Scientist: The target is a CARD domain-containing protein from Percomorphaceae.

Target sequence: PSGLGFTSCSNPDFSSLPADEHFVDKYQIELINRVSNVDEILDELLQKKVIIRQKYAFIRSQKTSYDKMRELFPCLEAGEDCKDIFYEILTRLEKYLISDLQKKK

Starting minibinder: MRRLVRALFRFMRRFRRENPGEASQEYRELVREVRYLRRIINQGMSDYVIRRALKKIARILMAIYRKVRSKRTKRRLVRIMRRVMRAIRALD

Predicted starting complex, target first:
């Protein structure tokens, strides 16, 4: 009985489940440089409570999309669910950019 | 996918009943992540996001597997983990 249980227990590919890098982390530099709809993205992040109003106001006040994006990324370090929400917003508001990045090897 | 979520909740209730006090931290993480999975499915989030949540659930189940003593519970863990892995592959 222990042999059968051992064989069954050792069979799944669980040892090959690496914690892969989140899409938004993997492509952080490209997103900072190429995202243009930052204000709309910030509006949705505020509504979904990913960022608090104080952070939203600070980021919104930056002069360029580049600077806004640079200030946004530290706010996403709160967790994977924040990054998931950001990813979903990007797929709608930056769909061509996201599609392009998903084709990269 | 909704059937897998129901199976995960059924597993969690049985696990708590049959293995009180075992892998308590990992069990709490599992509950949180399965609730999150249900939420993102209900919200219609992308296959990418759902697949990531399933991978995390699989890793938590493995951590529980390493700590649980009951061979019966280990077998149940293997069965539910296989269902999770099938779902991950289906979303690839």
């Amino acid at each position: 009985p222990s042999g059968l249980g051992f064989t069954s227990c050792s069979n799944p590919d669980f040892s090959s489940l690496p914690a892969d890098e989140h899409f938004v982390d993997k492509y952080q530099i490209e997103l900072i440089n190429r995202v243009s709809n930052v204000d709309e993205i910030l509006d949705e992040l505020l509504q979904k409570k990913v960022i608090i109003r104080q952070k939203y106001a600070f980021i919104r006040s930056q002069k360029t999309s580049y600077d806004k994006m640079r200030e946004l990324f530290p706010c996403l370090e709160a967790g994977e669910d924040c990054k998931d929400i950001f990813y979903e917003i990007l797929t709608r508001l930056e769909k061509y950019l996201i599609s392009d990045l998903q084709k990269k090897k | 996918m909704r059937r897998l979520v129901r199976a995960l909740f059924r597993f969690m209730r049985r696990f708590r009943r049959e293995n009180p006090g075992e892998a308590s931290q990992e069990y709490r993480e599992l509950v949180r992540e399965v609730r999150y999975l249900r939420r993102i499915i209900n919200q219609g989030m992308s296959d990418y996001v759902i697949r990531r949540a399933l991978k995390k659930i699989a890793r938590i189940l493995m951590a529980i597997y390493r700590k649980v003593r009951s061979k019966r519970t280990k077998r149940r863990l293997v069965r539910i983990m296989r269902r999770v892995m099938r779902a991950i592959r289906a979303l690839d």

Colleague: All the structures and binding effects here are computed predictions, not measurements.

Scientist: What does the first step, S46T+R82Y on the binder, do?

Colleague: It ranks far lower than the start, which remains the template. The binder's loop residue Ser46 hydrogen-bonds to the target's Glu88, partly through the backbone, while Arg82 in helix 4 has no lasting contact. The variant cannot be placed reliably. Threonine keeps a hydroxyl, so the contacts offer no obvious explanation.

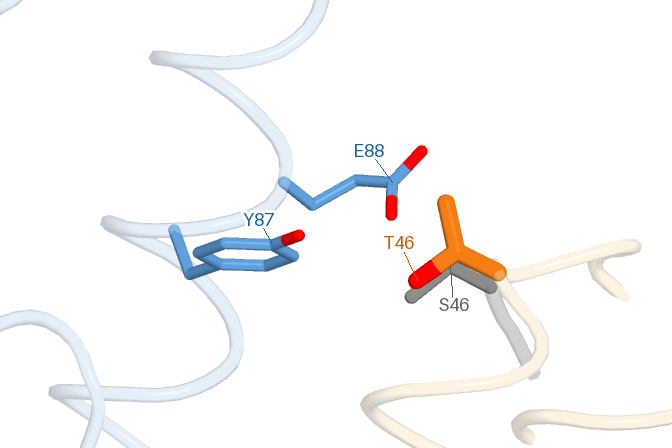
S46T near the target's Tyr87 and Glu88, with the old side chain gray, the new one orange and target residues blue. In every panel, a dashed line is a polar contact in that particular model; the description keeps to bonds found in a majority of the models.

Scientist: How about R52Y+K55H?

Colleague: Predicted binding is much weaker, and the docking becomes uncertain. In binder helix 3, Arg52 forms a salt bridge with the target's Glu80, hydrogen-bonds to the Asp20 backbone and rests against His22. Lys55 pairs with Asp20. Removing both positive charges probably leaves this acidic patch poorly matched.

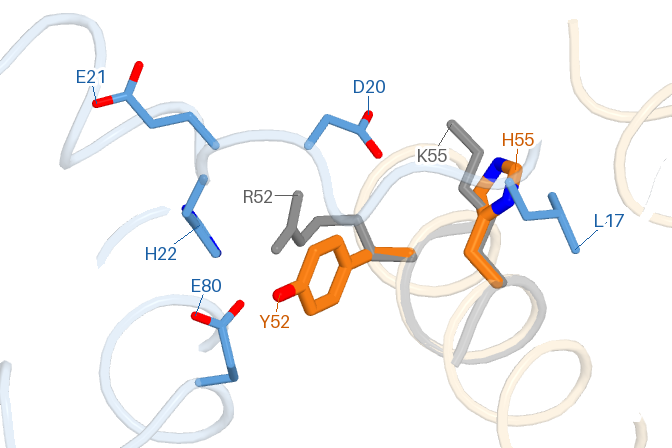
R52Y+K55H laid onto the template's pose, with target Asp20, His22 and Glu80.

Scientist: And V49I+K55Y?

Colleague: It ranks about level, so the template stays. In helix 3, Ile49 meets the target's Asp84, Tyr87 and Glu88, just as valine does. Tyr55 trades the Asp20 salt bridge for contact with target Leu17 and Pro18, while binder Arg59 loses touch with Ala19. That salt bridge seems replaceable, at least in this combination.

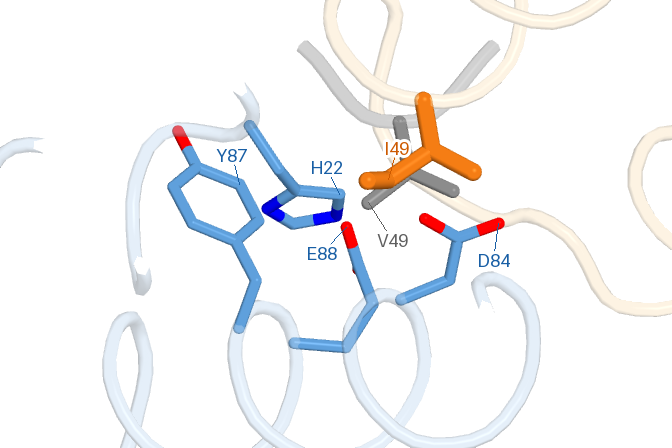
V49I beside target Asp84, Tyr87 and Glu88.

Scientist: What happens with R59E+M62R?

Colleague: This pair scores below the template. Arg59, in helix 3, lies against the target's Leu17 and Ala19 and hydrogen-bonds to the Pro18 backbone. Glutamate is shorter, cannot donate that bond and only grazes Leu17. Arg62 keeps methionine's contact with target Phe14. The visible loss is at 59, though a charge beside Phe14 may also cost something.

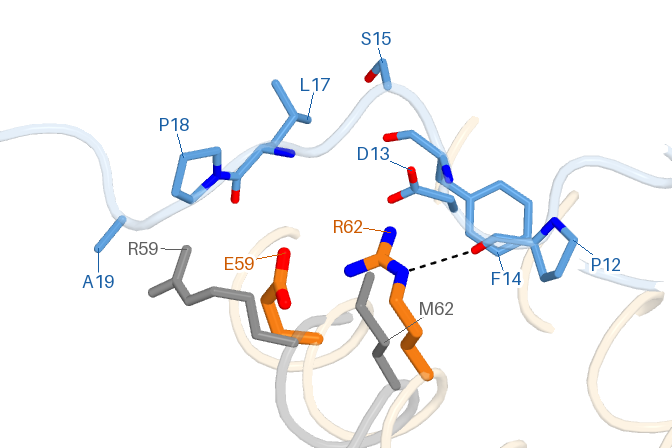
R59E+M62R with target Phe14, Leu17, Pro18 and Ala19.

Scientist: Where does Y36S+M85Y land?

Colleague: Far below the template, without a dependable binding position. Tyr36, in binder helix 2, touches the target's Asp81 and hydrogen-bonds to Asp84, and serine is probably too short for either. In helix 4, Met85 sits against target Leu17, where a rigid ring might fit poorly. Either swap could be responsible.

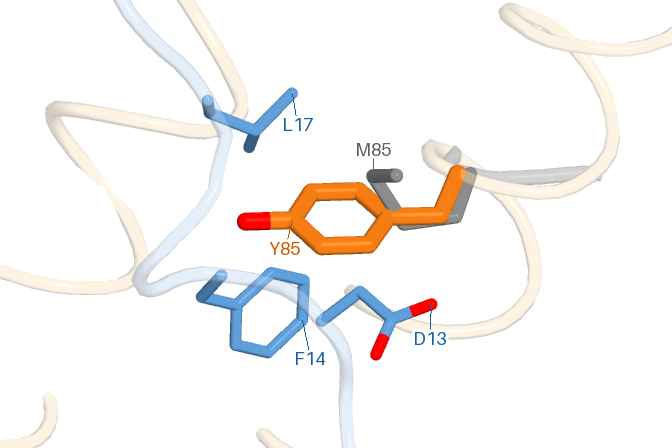
M85Y laid onto the template's pose, with target Phe14 and Leu17.

Scientist: What about V49A+Y65H?

Colleague: It is predicted to destabilize the complex severely, leaving no settled arrangement. Binder Val49 fills the space by the target's Asp84, Tyr87 and Glu88, and alanine would likely leave a gap. Tyr65, farther along helix 3, touches target Cys9. Both side chains shrink, so their effects can't be separated.

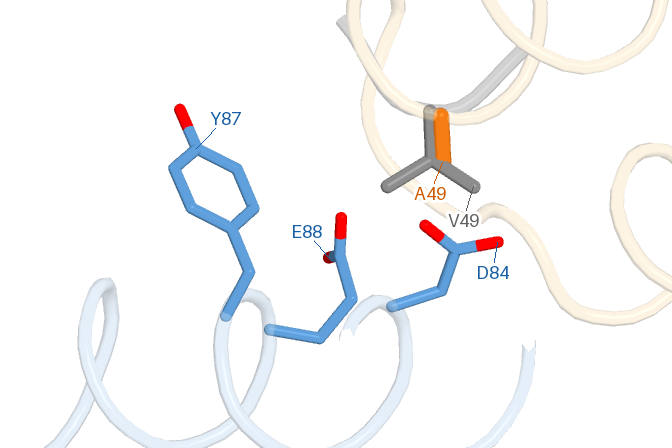
V49A laid onto the template's pose, with target Asp84, Tyr87 and Glu88.

Scientist: How does Y36F+K71Q fare?

Colleague: It ranks much lower, and its placement is unreliable. Phenylalanine keeps the ring of binder Tyr36 but lacks the hydroxyl that bonds to target Asp84. Lys71, in helix 4, has no persistent target contact. That points toward the hydroxyl, although removing a positive charge could matter indirectly.

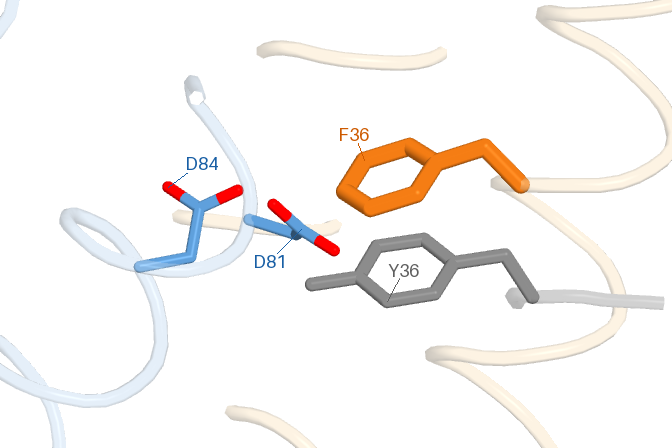
Y36F beside target Asp81 and Asp84.

Scientist: And M45F+R82Y?

Colleague: This is predicted to strengthen binding, and it becomes the template. In the binder's loop, Met45 touches only the target's Glu88, whereas Phe45 also reaches Asp84. A broad ring plausibly covers the carbon portions of those side chains better. Position 82 has no regular contact before or after, so Phe45 is the likelier contributor, though both swaps carry forward.

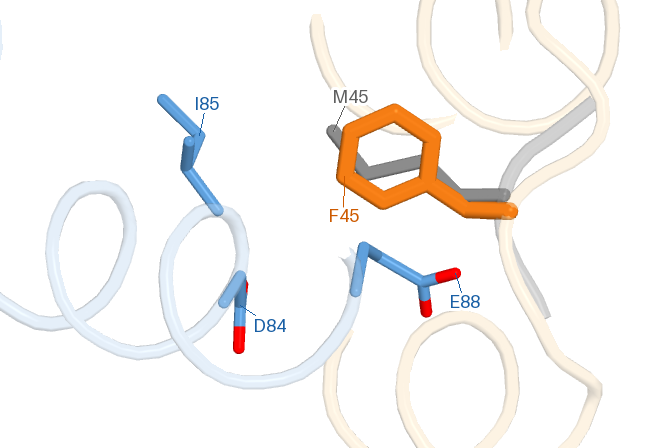
M45F with target Asp84, Ile85 and Glu88.

Scientist: What does Y36L+R66F do?

Colleague: It scores far below the new template, with no trustworthy docking. Leucine at binder position 36 has neither tyrosine's ring against target Asp81 nor its hydroxyl for Asp84. Arg66, in helix 3, has no sustained contact, so I suspect position 36 more.

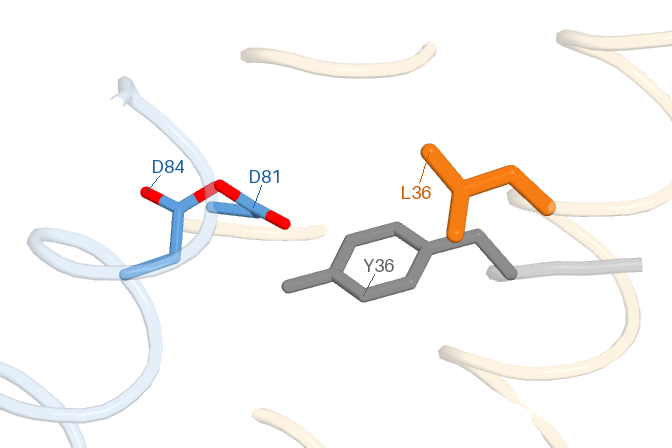
Y36L near target Asp81 and Asp84.

Scientist: How about S46F+R59W?

Colleague: Predicted binding is far weaker, and the binder finds no clear position. Phenylalanine removes the Ser46 hydroxyl next to target Glu88. In this template, binder Arg59 hydrogen-bonds to the target's Leu17 backbone and lies along Leu17 and Ala19. Large rings may disrupt the polar contacts at either site.

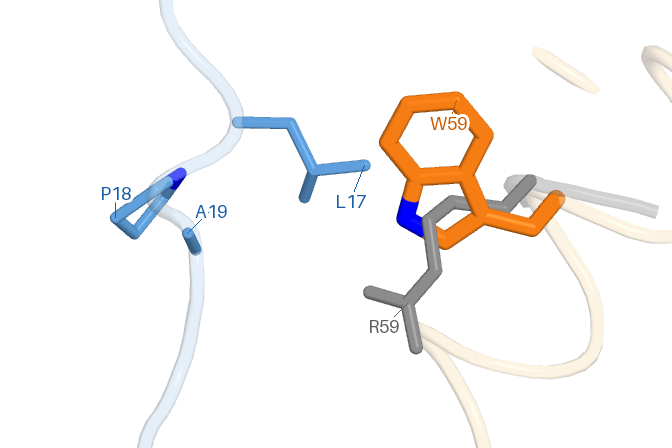
R59W with target Leu17, Pro18 and Ala19.

Scientist: What comes of Y36F+M81N?

Colleague: The pair is predicted to weaken binding sharply, and the docking is unresolved. The binder again loses the hydroxyl that reaches target Asp84. Meanwhile Met81, in helix 4, rests against the target's Phe14, and a short, polar asparagine is probably a poor partner for that ring.

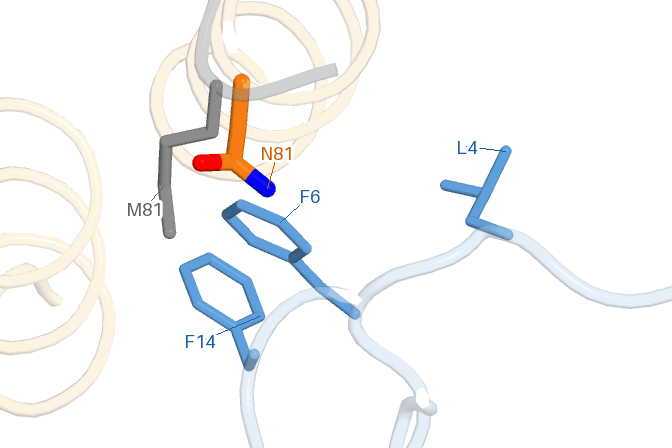
M81N near target Leu4, Phe6 and Phe14.

Scientist: And Y65F+I88F?

Colleague: It ranks lower. Binder Tyr65 touches the target's Phe6 in this template, but Phe65 holds no regular contact. In helix 4, Ile88 just brushes target Leu17, and Phe88 just brushes Ser16. Binder Arg59 also loses its Leu17 backbone bond and its Ala19 contact, suggesting a less snug fit along the target's loop.

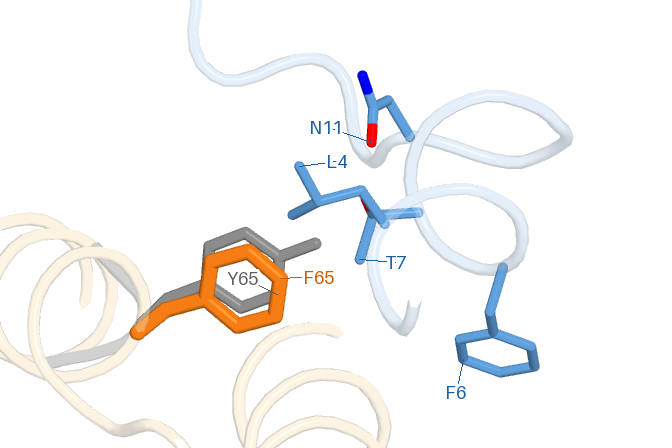
Y65F with target Leu4, Phe6, Thr7 and Asn11.

Scientist: What about S46T+V49I?

Colleague: It scores above the template and replaces it. Binder Thr46 keeps both the side-chain and backbone hydrogen bonding to target Glu88, and now nestles against it too. Ile49 keeps valine's partners, and binder Met81 gains contact with target Pro12. Slightly larger side chains may fill the space better without sacrificing polar bonds.

Scientist: Doesn't the first step also contain S46T?

Colleague: Yes, with R82Y, and this template carries both. Neither is harmful in every setting, then. Phe45 or Ile49 may make the difference, but the contacts don't settle it.

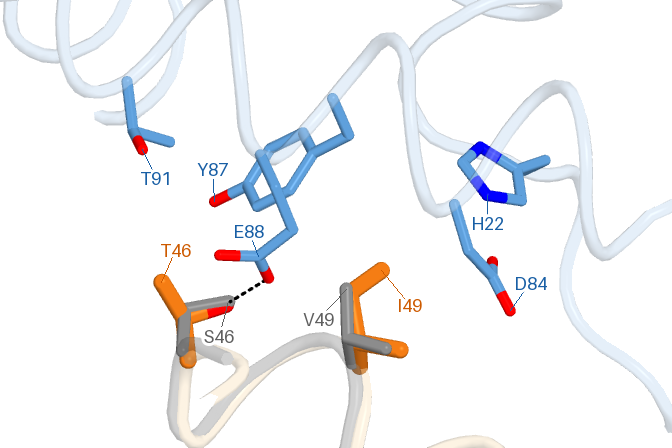
S46T+V49I with target Asp84, Tyr87, Glu88 and Thr91.

Scientist: How does R52E+Y82F do?

Colleague: It is predicted to destabilize the complex greatly, and no placement is convincing. Glutamate at binder position 52 would face the target's Glu80 with a like charge and could not donate arginine's bond to the Asp20 backbone. Binder Tyr82, which now touches target Phe6, also loses its hydroxyl. The charge reversal seems the likelier cause.

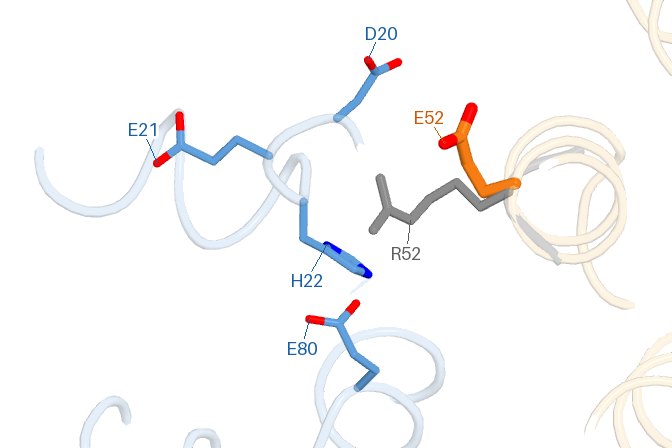
R52E laid onto the template's pose, with target Asp20, His22 and Glu80.

Scientist: And A53H+D92Q?

Colleague: Predicted binding is stronger, making this the template. Ala53, in binder helix 3, has no lasting contact, but histidine reaches far enough to hydrogen-bond to target Asp84. Binder Ile49 gives up its Glu88 contact. Position 92, at the binder's tail, stays clear of the target. The new bond plausibly helps, though shedding a negative charge near an acidic partner might too.

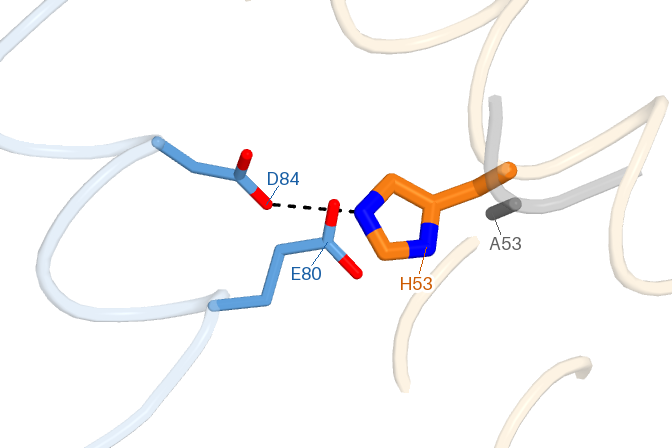
A53H beside target Glu80 and Asp84.

Scientist: What happens with T46D+K56M?

Colleague: It ranks far lower, with the binder's position in doubt. Thr46 fits against the target's Tyr87 and Glu88 and hydrogen-bonds to Glu88, which aspartate would probably repel. Lys56, in helix 3, only skims target Glu80, but methionine removes a positive charge from that acidic neighborhood.

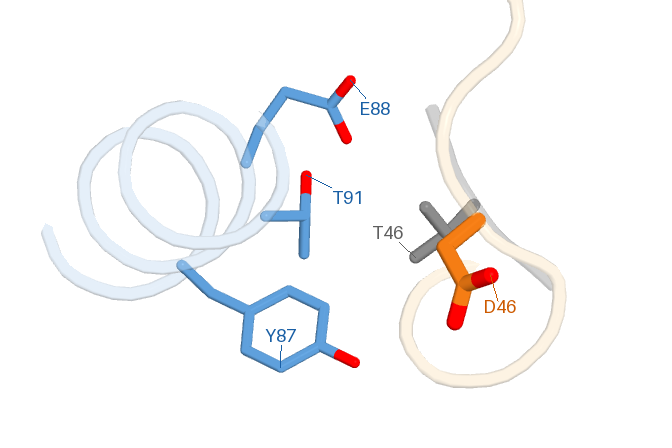
T46D with target Tyr87, Glu88 and Thr91.

Scientist: What does Y36F+K71Q do on this template?

Colleague: It scores far below it, though this time the binder stays docked. Phe36 still touches target Asp81, but the hydrogen bond to Asp84 is gone. Position 71 remains out of contact, and binder Ile49 regains target Glu88. This supports a role for the tyrosine hydroxyl even with His53 present, although Y36F never appears alone.

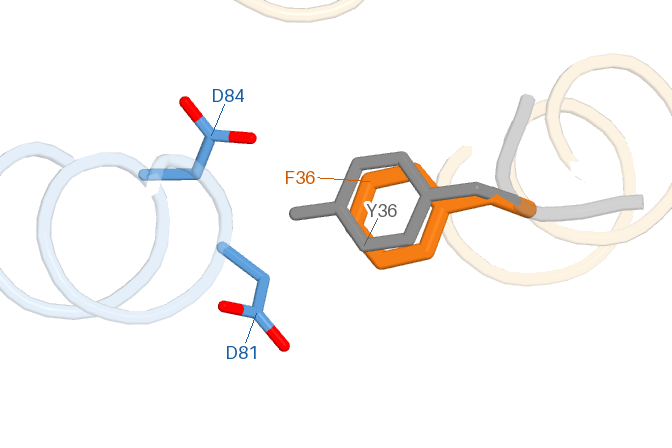
Y36F with target Asp81 and Asp84.

Scientist: Which design is best overall?

Colleague: The one carrying M45F+S46T+V49I+A53H+R82Y+D92Q. Its predicted binding is much stronger than the start's, and its interface is modelled with confidence.

Final sequence: MRRLVRALFRFMRRFRRENPGEASQEYRELVREVRYLRRIINQGFTDYIIRRHLKKIARILMAIYRKVRSKRTKRRLVRIMYRVMRAIRALQ

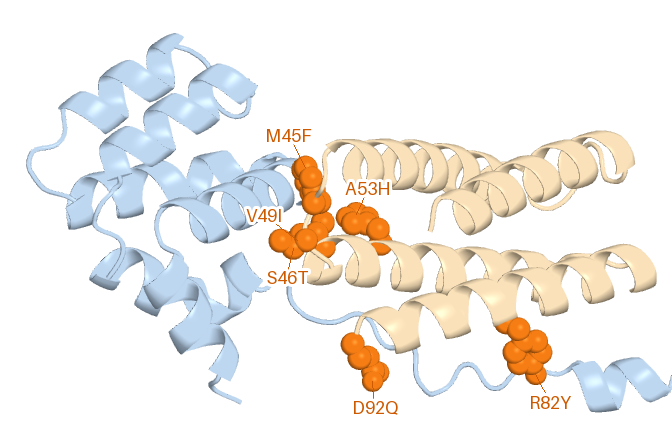
The whole final complex, with the target pale blue, the binder pale orange and side chains that differ from the start as orange spheres.

Scientist: So what does this target want from a binder?

Colleague: The predictions favor hydrogen-bond donors and close-fitting side chains along the target's acidic helix. On the binder, that means Tyr36 and His53 for Asp84, a small hydroxyl residue such as Thr46 for Glu88, and positive Arg52 for Glu80 and the backbone around Asp20. Phe45 and a branched, nonpolar residue like Ile49 cover the surface between them. Binder Tyr48, never swapped, hydrogen-bonds to the target's Phe23 backbone and lies against Phe23 and Tyr87.

Along the target's loop, they favor binder Arg59 for backbone bonding, with nonpolar Met62 and Met81 against Phe14 and Met85 against Leu17. Position 55 appears more flexible, accepting lysine or, alongside Ile49, tyrosine.

They disfavor replacing Tyr36 or Arg52, putting acids at binder positions 46, 52 or 59, adding bulky rings at 46 or 59, and shrinking 49. Since every step pairs swaps, these preferences for individual positions remain inferences.